Q: The target is an RloB domain-containing protein from Actinomyces.

Target sequence: MSSTSTWRGEITEKEYFTALGSDPRYRARAGHGGVTIQVVRSQGHPEELVRAACWDKEHSDYPEEDQYWCVFDVEAPEPHPHLRQACQRAERAGVRTAVSNPCFELWLILHHRDHWGYLTTAQAGTLRNQLDRSVSKHINSVIYMDRRAEAAQRARSLRGRHERDRAEFPADNPSSGVDLLLDALDQAALPRF

Starting minibinder: MTIHDIRKSGYDPDAPEPTVEPEDDDNVVVVDTPPGASDEEGRAAYRAGRRLARRLQAERAAR

Predicted starting complex, target first:
């Protein structure tokens, strides 16, 4: 990661999910409530994030309508301790997880091209910066939004390879489950007629 | 949908209480909670954000 333009050199989850929510398919319209996205951002450990999401789910005023997701980086070469326990706790509570190995930047890379080889967190950040041609102070989210289907296909292909190789968390580098979050959004946005 | 996400930017101990803001598009509500926020502050911000999200959704559906 470049220290001189950290926020400019990265596409953050916030910017990505904000752009995602602008998609007309998710907007409320006559006869359809649409899907509103709430992004809760915290600096903390995965266990703390899961605890917060579980509490939010348990105290939801609209438990039948709301979905809860946690977005995690595995990290490499040193994975987060206890991330597996955090994911298992989320699953037991009905909180879904979108896990990227080593990090969310891998999901962004998949919008540009295939990538099959092992990546550290630092390498993923460097490669993403190169692919974005980081000459702008802002990330052009339109480019990413137009390529979501390609990214999802590439994520599925990676997952299929790891399944064939019997590579399991955290050895399933690289991979991302953000495509499953996108599928859930698309499903939630479908008309009910 | 509520997405819980880890902020990658540095912690600022002087940061104000968690904030709830609609973004450029009123279909997204962002709640930023600093690492030092109490559980009560985080929960209050979440609930305020949730109420705002529901209100925006209802207003759009009525059009």
């Amino acid at each position: 990661m470049s220290s001189t333009s950290t926020w400019r050199g990265e596409i953050t989850e916030k910017e990505y999910f904000t752009a995602l929510g602008s998609d007309p398919r998710y907007r409320a319209r006559a006869g359809h409530g649409g899907v509103t996205i709430q992004v809760v951002r915290s600096q903390g450990h995965p266990e703390e994030l899961v605890r917060a999401a579980c509490w939010d789910k348990e105290h939801s005023d609209y438990p039948e309508e709301d979905q809860y997701w946690c977005v995690f980086d595995v990290e490499a070469p040193e994975p987060h301790p206890h991330l597996r326990q955090a994911c298992q706790r989320a699953e037991r509570a009905g909180v879904r997880t979108a896990v990227s190995n080593p990090c969310f930047e891998l999901w962004l890379i998949l919008h540009h091209r295939d990538h099959w080889g092992y990546l550290t967190t630092a390498q993923a950040g460097t490669l993403r910066n190169q692919l974005d041609r980081s000459v702008s102070k802002h990330i052009n989210s339109v480019i990413y939004m137009d390529r979501r289907a390609e990214a999802a296909q590439r994520a599925r292909s990676l997952r299929g390879r790891h399944e064939r190789d019997r590579a399991e968390f955290p050895a399933d580098n690289p991979s991302s489950g953000v495509d499953l979050l996108l599928d859930a959004l698309d499903q939630a946005a479908l008309p009910r007629f | 949908m509520t997405i819980h996400d880890i902020r990658k930017s540095g912690y600022d101990p002087d940061a104000p209480e968690p904030t709830v803001e609609p973004e450029d598009d009123d279909n997204v509500v962002v709640v930023d909670t600093p690492p030092g926020a109490s559980d009560e502050e985080g929960r209050a911000a979440y609930r305020a954000g949730r109420r705002l999200a529901r209100r925006l959704q209802a207003e759009r559906a009525a059009r």

A: The structures, and whether each mutation strengthens, weakens or maintains binding, are computed rather than measured.

Q: What do E23D and A61Q do to the binder?

A: Predicted binding is about the same, so the starting design remains the current lead. The shorter loop residue D23 loses the salt bridge to target K14, while Q61 in the helix settles against target G33. Gains and losses here and elsewhere may cancel.

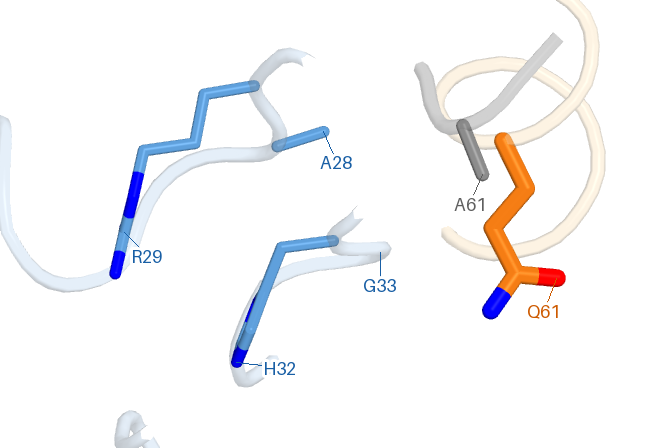
A61Q near target A28, R29, H32 and G33, with the old side chain gray, the new one orange and target residues blue. Each close-up shows one of several predicted models, with close polar atoms joined by dashes; only those that persist from model to model count as bonds in the text.

Q: How about M1Q with K8G?

A: This mutant is predicted to bind worse. In the lead, M1 nestles among target W69, L181, A184 and L185, and K8 forms salt bridges with target E13 and D73. The mutant cannot be placed reliably, but losing either the hydrophobic side chain or the positive charge could be costly.

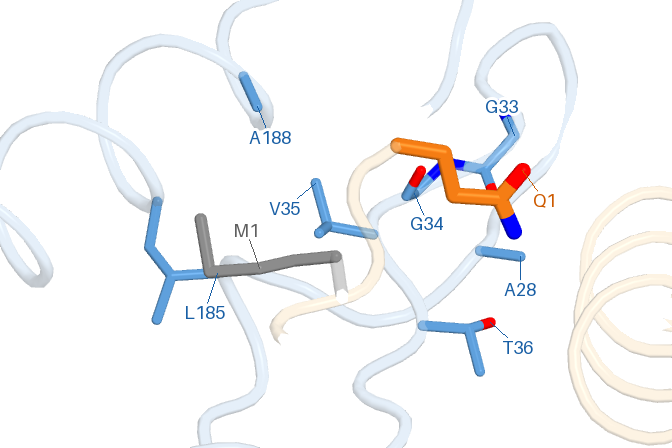
M1Q, overlaid on the lead's pose, near target V35, T36, L185 and A188.

Q: And S9H with R54M?

A: The predicted effect is neutral, and neither is kept. Binder position 9 trades a backbone hydrogen bond with target Q43 for contact with target T6. M54 still lies against target Y62 but, being uncharged, gives up the salt bridge to target E65.

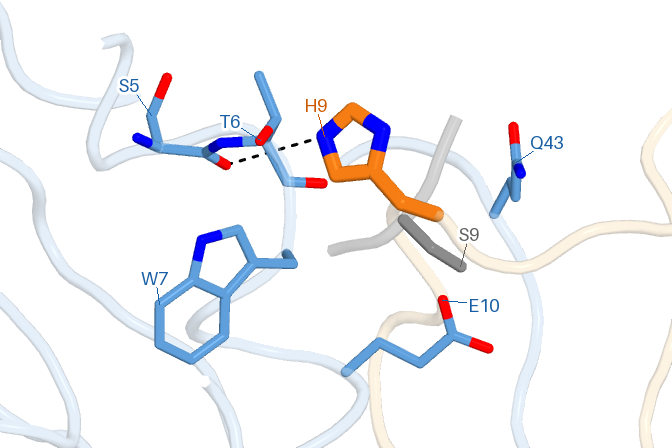
S9H with target T6, W7 and Q43.

Q: What does R54Y do alone?

A: It leaves predicted binding essentially unchanged, so the lead stands. The tyrosine only grazes target Y62 and loses the bridge to target E65. Binder R50 now leans on that same Y62, which may compensate.

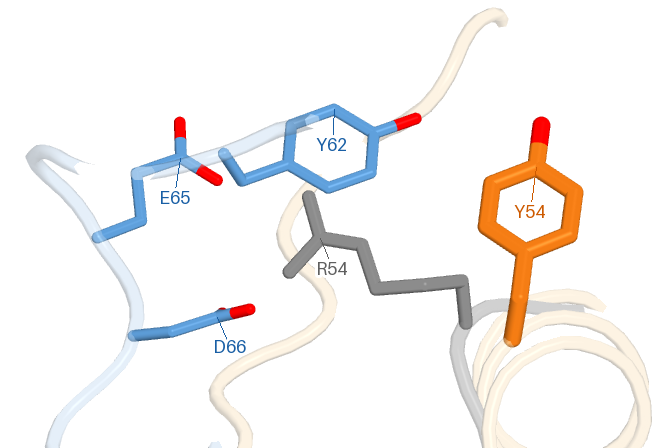
R54Y beside target Y62, E65 and D66.

Q: What happens with D5F and E23K?

A: They are predicted to diminish binding, and the mutant's placement is uncertain. In the lead, D5 pairs its backbone with target V40 and S42, where a bulky ring may fit poorly. E23K turns a salt-bridge partner of target K14 into a like charge. Either could be responsible.

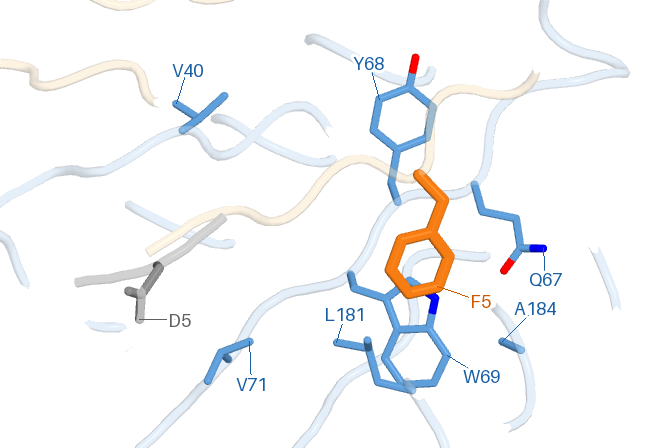
D5F, overlaid on the lead's pose, with target V40, Y68, W69 and V71.

Q: And D5S together with V29K?

A: The predicted effect is negative. Serine would remove an acid from beside target E13, which looks helpful, but V29K alters a binder strand that hydrogen-bonds to the backbone of target I37 and V39. Without a dependable model of the complex, the cause stays open.

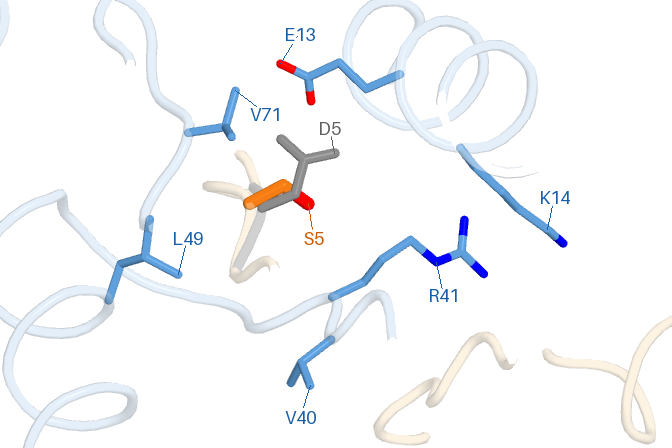
D5S near target E13, K14, V40 and R41.

Q: What about D5E with V31E?

A: This pair is also predicted to bind worse, with no clear bound arrangement. Binder position 5 stays acidic, while V31E puts a charge where valine rests against target Q38 and V40. Partly burying that charge may be unfavorable.

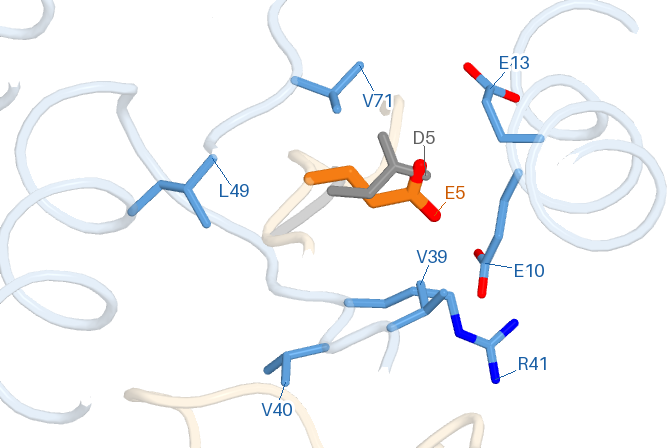
D5E near target E10, E13, V40 and R41.

Q: How does the mutant with M1I and R43M fare?

A: Binding is predicted to diminish. Branched isoleucine may suit the hydrophobic pocket around target W69 less well than flexible methionine, and R43M changes the helix residue lying against target W55. The new contacts cannot be modelled with confidence.

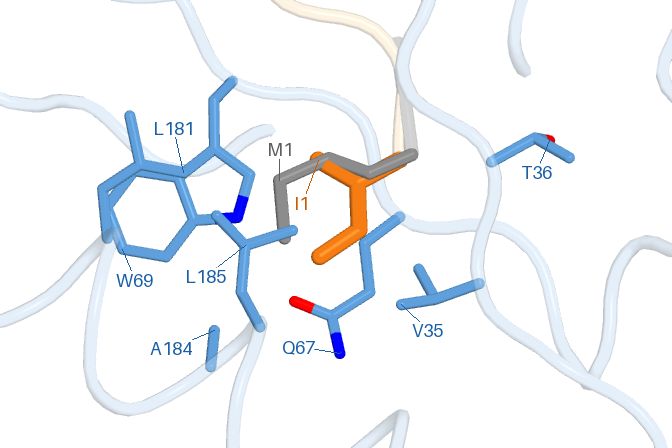
M1I among target W69, L181, A184 and L185.

Q: And V31M by itself?

A: Its predicted effect is negative, and no trustworthy pose emerges. Binder V31 touches target Q38 and V40 while pairing its backbone with target V39 and R41. Methionine is hydrophobic too, so valine's compact shape or its preference for strands probably matters.

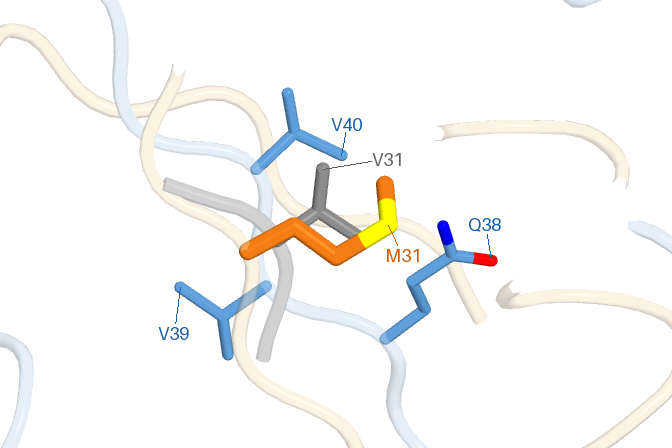
V31M beside target Q38, V39 and V40.

Q: What does R63M change?

A: Predicted binding holds steady, and the starting design is still the current lead. Either side chain at the binder's tail merely brushes target A30, which may explain the indifference.

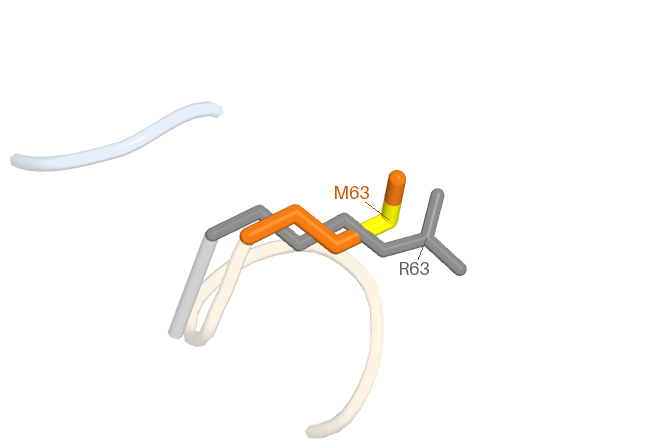
R63M, with no target residue near enough to draw.

Q: What comes of Y46F with R50E?

A: This mutant is predicted to bind better and becomes the current lead. Both positions are in the binder's helix. F46 loses the hydrogen bond to target Y68 but rests against that ring, keeping contact with target Q38, V40 and D56. E50 gives up a salt bridge with target D66, hydrogen-bonds to target S60 and the backbone of D61, and touches target Y62. These contacts may outweigh having an acid near target D61 and D66, though neither mutation can be credited separately.

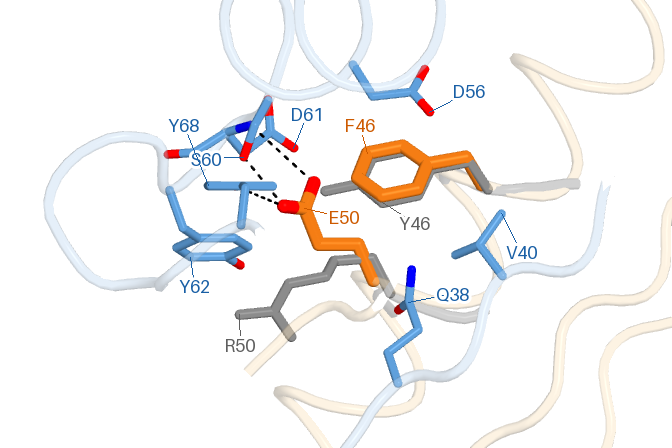
R50E and Y46F with target Q38, D56, S60, D61, Y62 and Y68.

Q: On that background, what about D32M and P35Y?

A: They are predicted to diminish binding sharply. In the lead, D32 forms a salt bridge with target R41, and P35 sits against target Q43. The mutant has no reliable pose, but losing the charge or proline's loop rigidity could explain the drop.

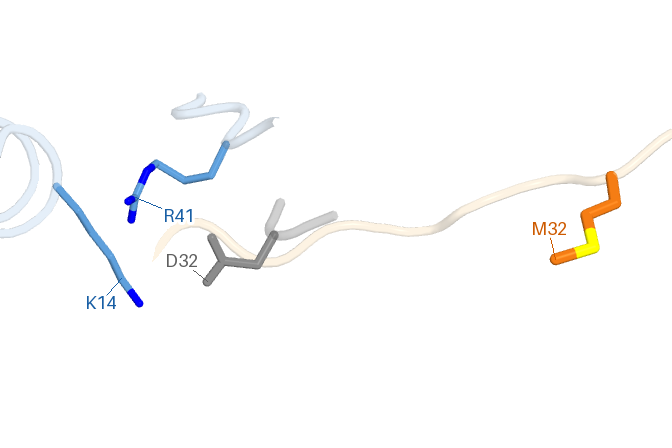
D32M, overlaid on the lead's pose, near target K14 and R41.

Q: And D25N with V30R?

A: The predicted effect is negative. Binder N25 hydrogen-bonds to target T18 and S22 but lacks aspartate's salt bridge to target R27. Binder R30 keeps contact with target K14 while bringing a positive charge beside it. Both plausibly worsen the charge match.

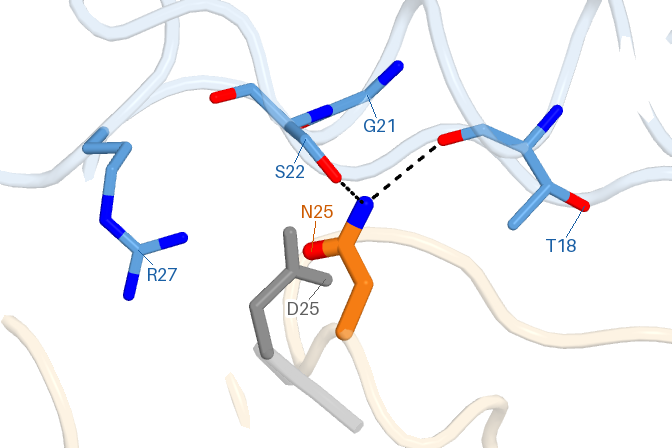
D25N with target T18, G21, S22 and R27.

Q: What do T2R and R43E do?

A: The mutant is predicted to bind far worse, and its position on the target is unresolved. The lead's T2 pairs with the backbone of target Q67 and W69 and lies against Y68, where a long arginine may be hard to accommodate. R43E could also disturb the helix's contact with target W55.

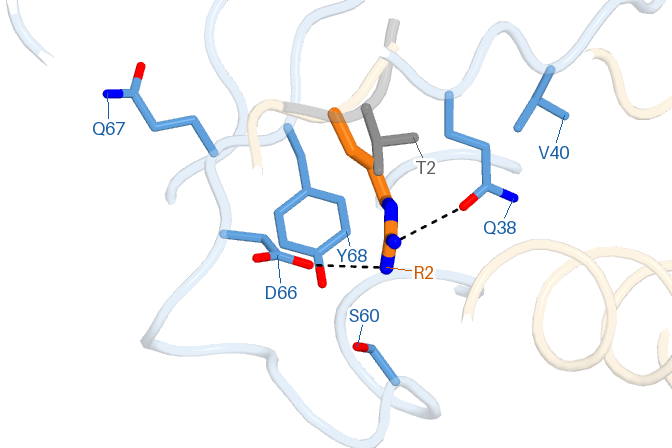
T2R near target Q38, D66, Q67 and Y68.

Q: How about M1W with N27L?

A: The predicted effect is strongly negative, again without a credible pose. Tryptophan may overfill the pocket that holds binder M1, and leucine cannot reproduce the side-chain hydrogen bond from binder N27 to the backbone of target G21.

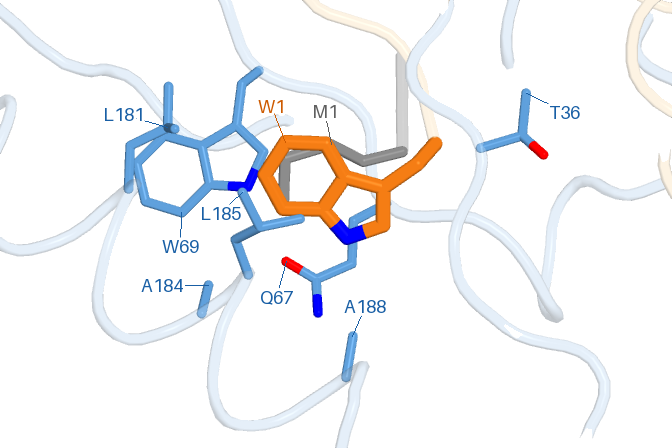
M1W among target W69, L181, A184 and L185.

Q: What does T33V do alone?

A: It is predicted to boost binding and joins the current lead. This binder loop residue keeps its backbone pairing with target R41, loses the hydroxyl's hydrogen bond there, and now fits against target S42. A nonpolar group of similar size seems to suit the spot. Elsewhere, binder H4 gains packing against target D56, and binder S9 against target W7.

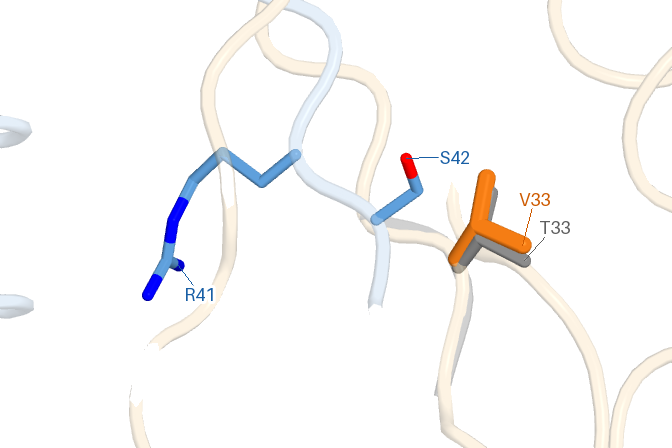
T33V beside target R41 and S42.

Q: And H4Y with R43L?

A: This mutant is predicted to bind better, so both mutations carry forward. Binder Y4 keeps histidine's contacts with target V40, L49, A53 and C70 and its hydrogen bond to D56, perhaps filling that mostly hydrophobic site more fully. In the helix, L43 meets target D56 and H59, whereas arginine met W55. Binder M1 and T2 also gain hydrogen bonds to target D66. Each mutation's share of the gain is unknown.

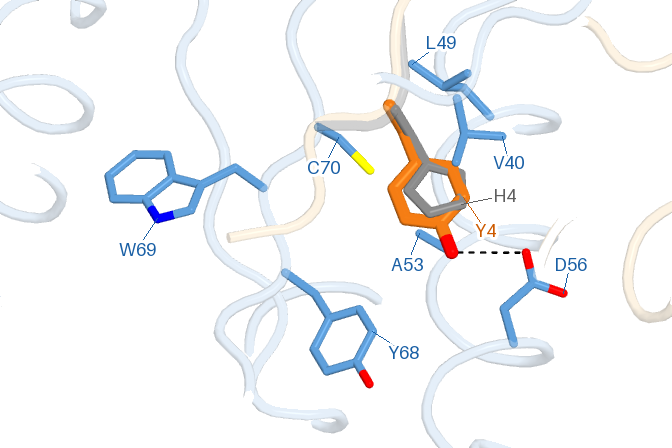
H4Y among target V40, L49, A53, D56 and C70.

Q: What about I6P with K8E?

A: They are predicted to diminish binding and are not kept. Binder I6 touches target H45, P46 and L49, but proline retains only L49 and may distort the strand. Reversing the charge at binder position 8 removes the salt bridges to target E13 and D73, leaving only a glancing contact with target Q43.

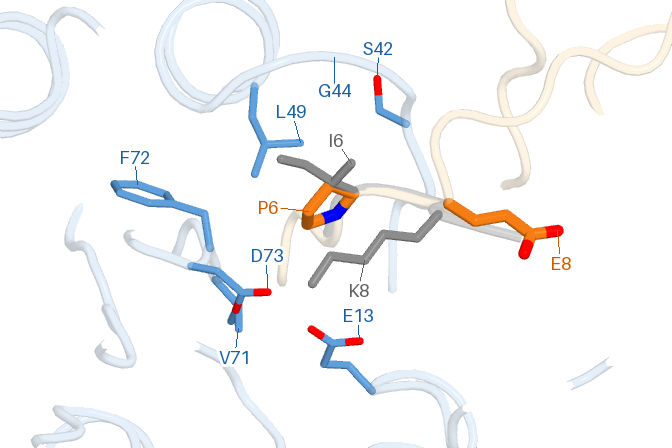
I6P and K8E with target E13, S42, L49 and D73.

Q: Which design is best overall?

A: The one carrying H4Y, T33V, R43L, Y46F and R50E. It is predicted to bind far better than the start, and its interface is modelled with confidence.

Final sequence: MTIYDIRKSGYDPDAPEPTVEPEDDDNVVVVDVPPGASDEEGLAAFRAGERLARRLQAERAAR

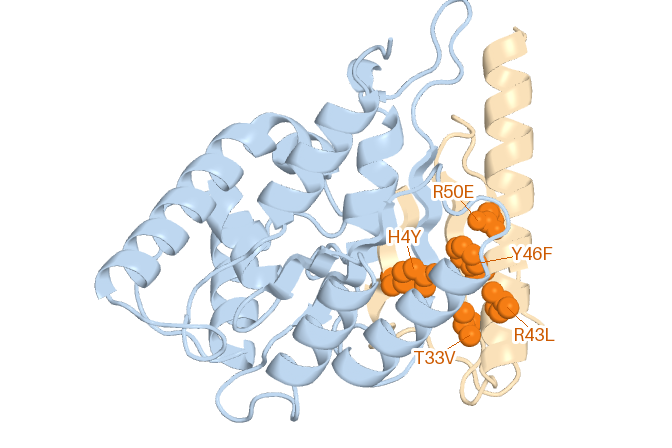
The whole final complex, with the target pale blue, the binder pale orange and side chains that differ from the start as orange spheres.

Q: What does this target want from a binder?

A: The predictions favor backbone pairing through two binder strands. Binder residues 1 to 7 run along target T36 to S42 and Q67 to V71, while binder residues 27 to 33 follow target I37 to R41. The favored binder side chains are flexible methionine at 1, hydrophobic residues at 3 and 6, and compact valines at 31 and 33. Tyrosine at 4, reaching target D56, is favored together with leucine at 43, as is phenylalanine at 46 together with a hydrogen-bonding glutamate at 50.

Around this core, they favor keeping a positive binder residue at 8 for target E13 and D73, and acids at 25 and 32 for target R27 and R41. Binder positions 9, 54, 61 and 63 tolerate the substitutions tried.

The predictions argue against methionine at binder position 31. Less certainly, since the evidence comes from paired mutations, they also discourage replacing binder M1 or D5, putting proline at 6, or adding charges at strand positions 2, 29, 30 and 31.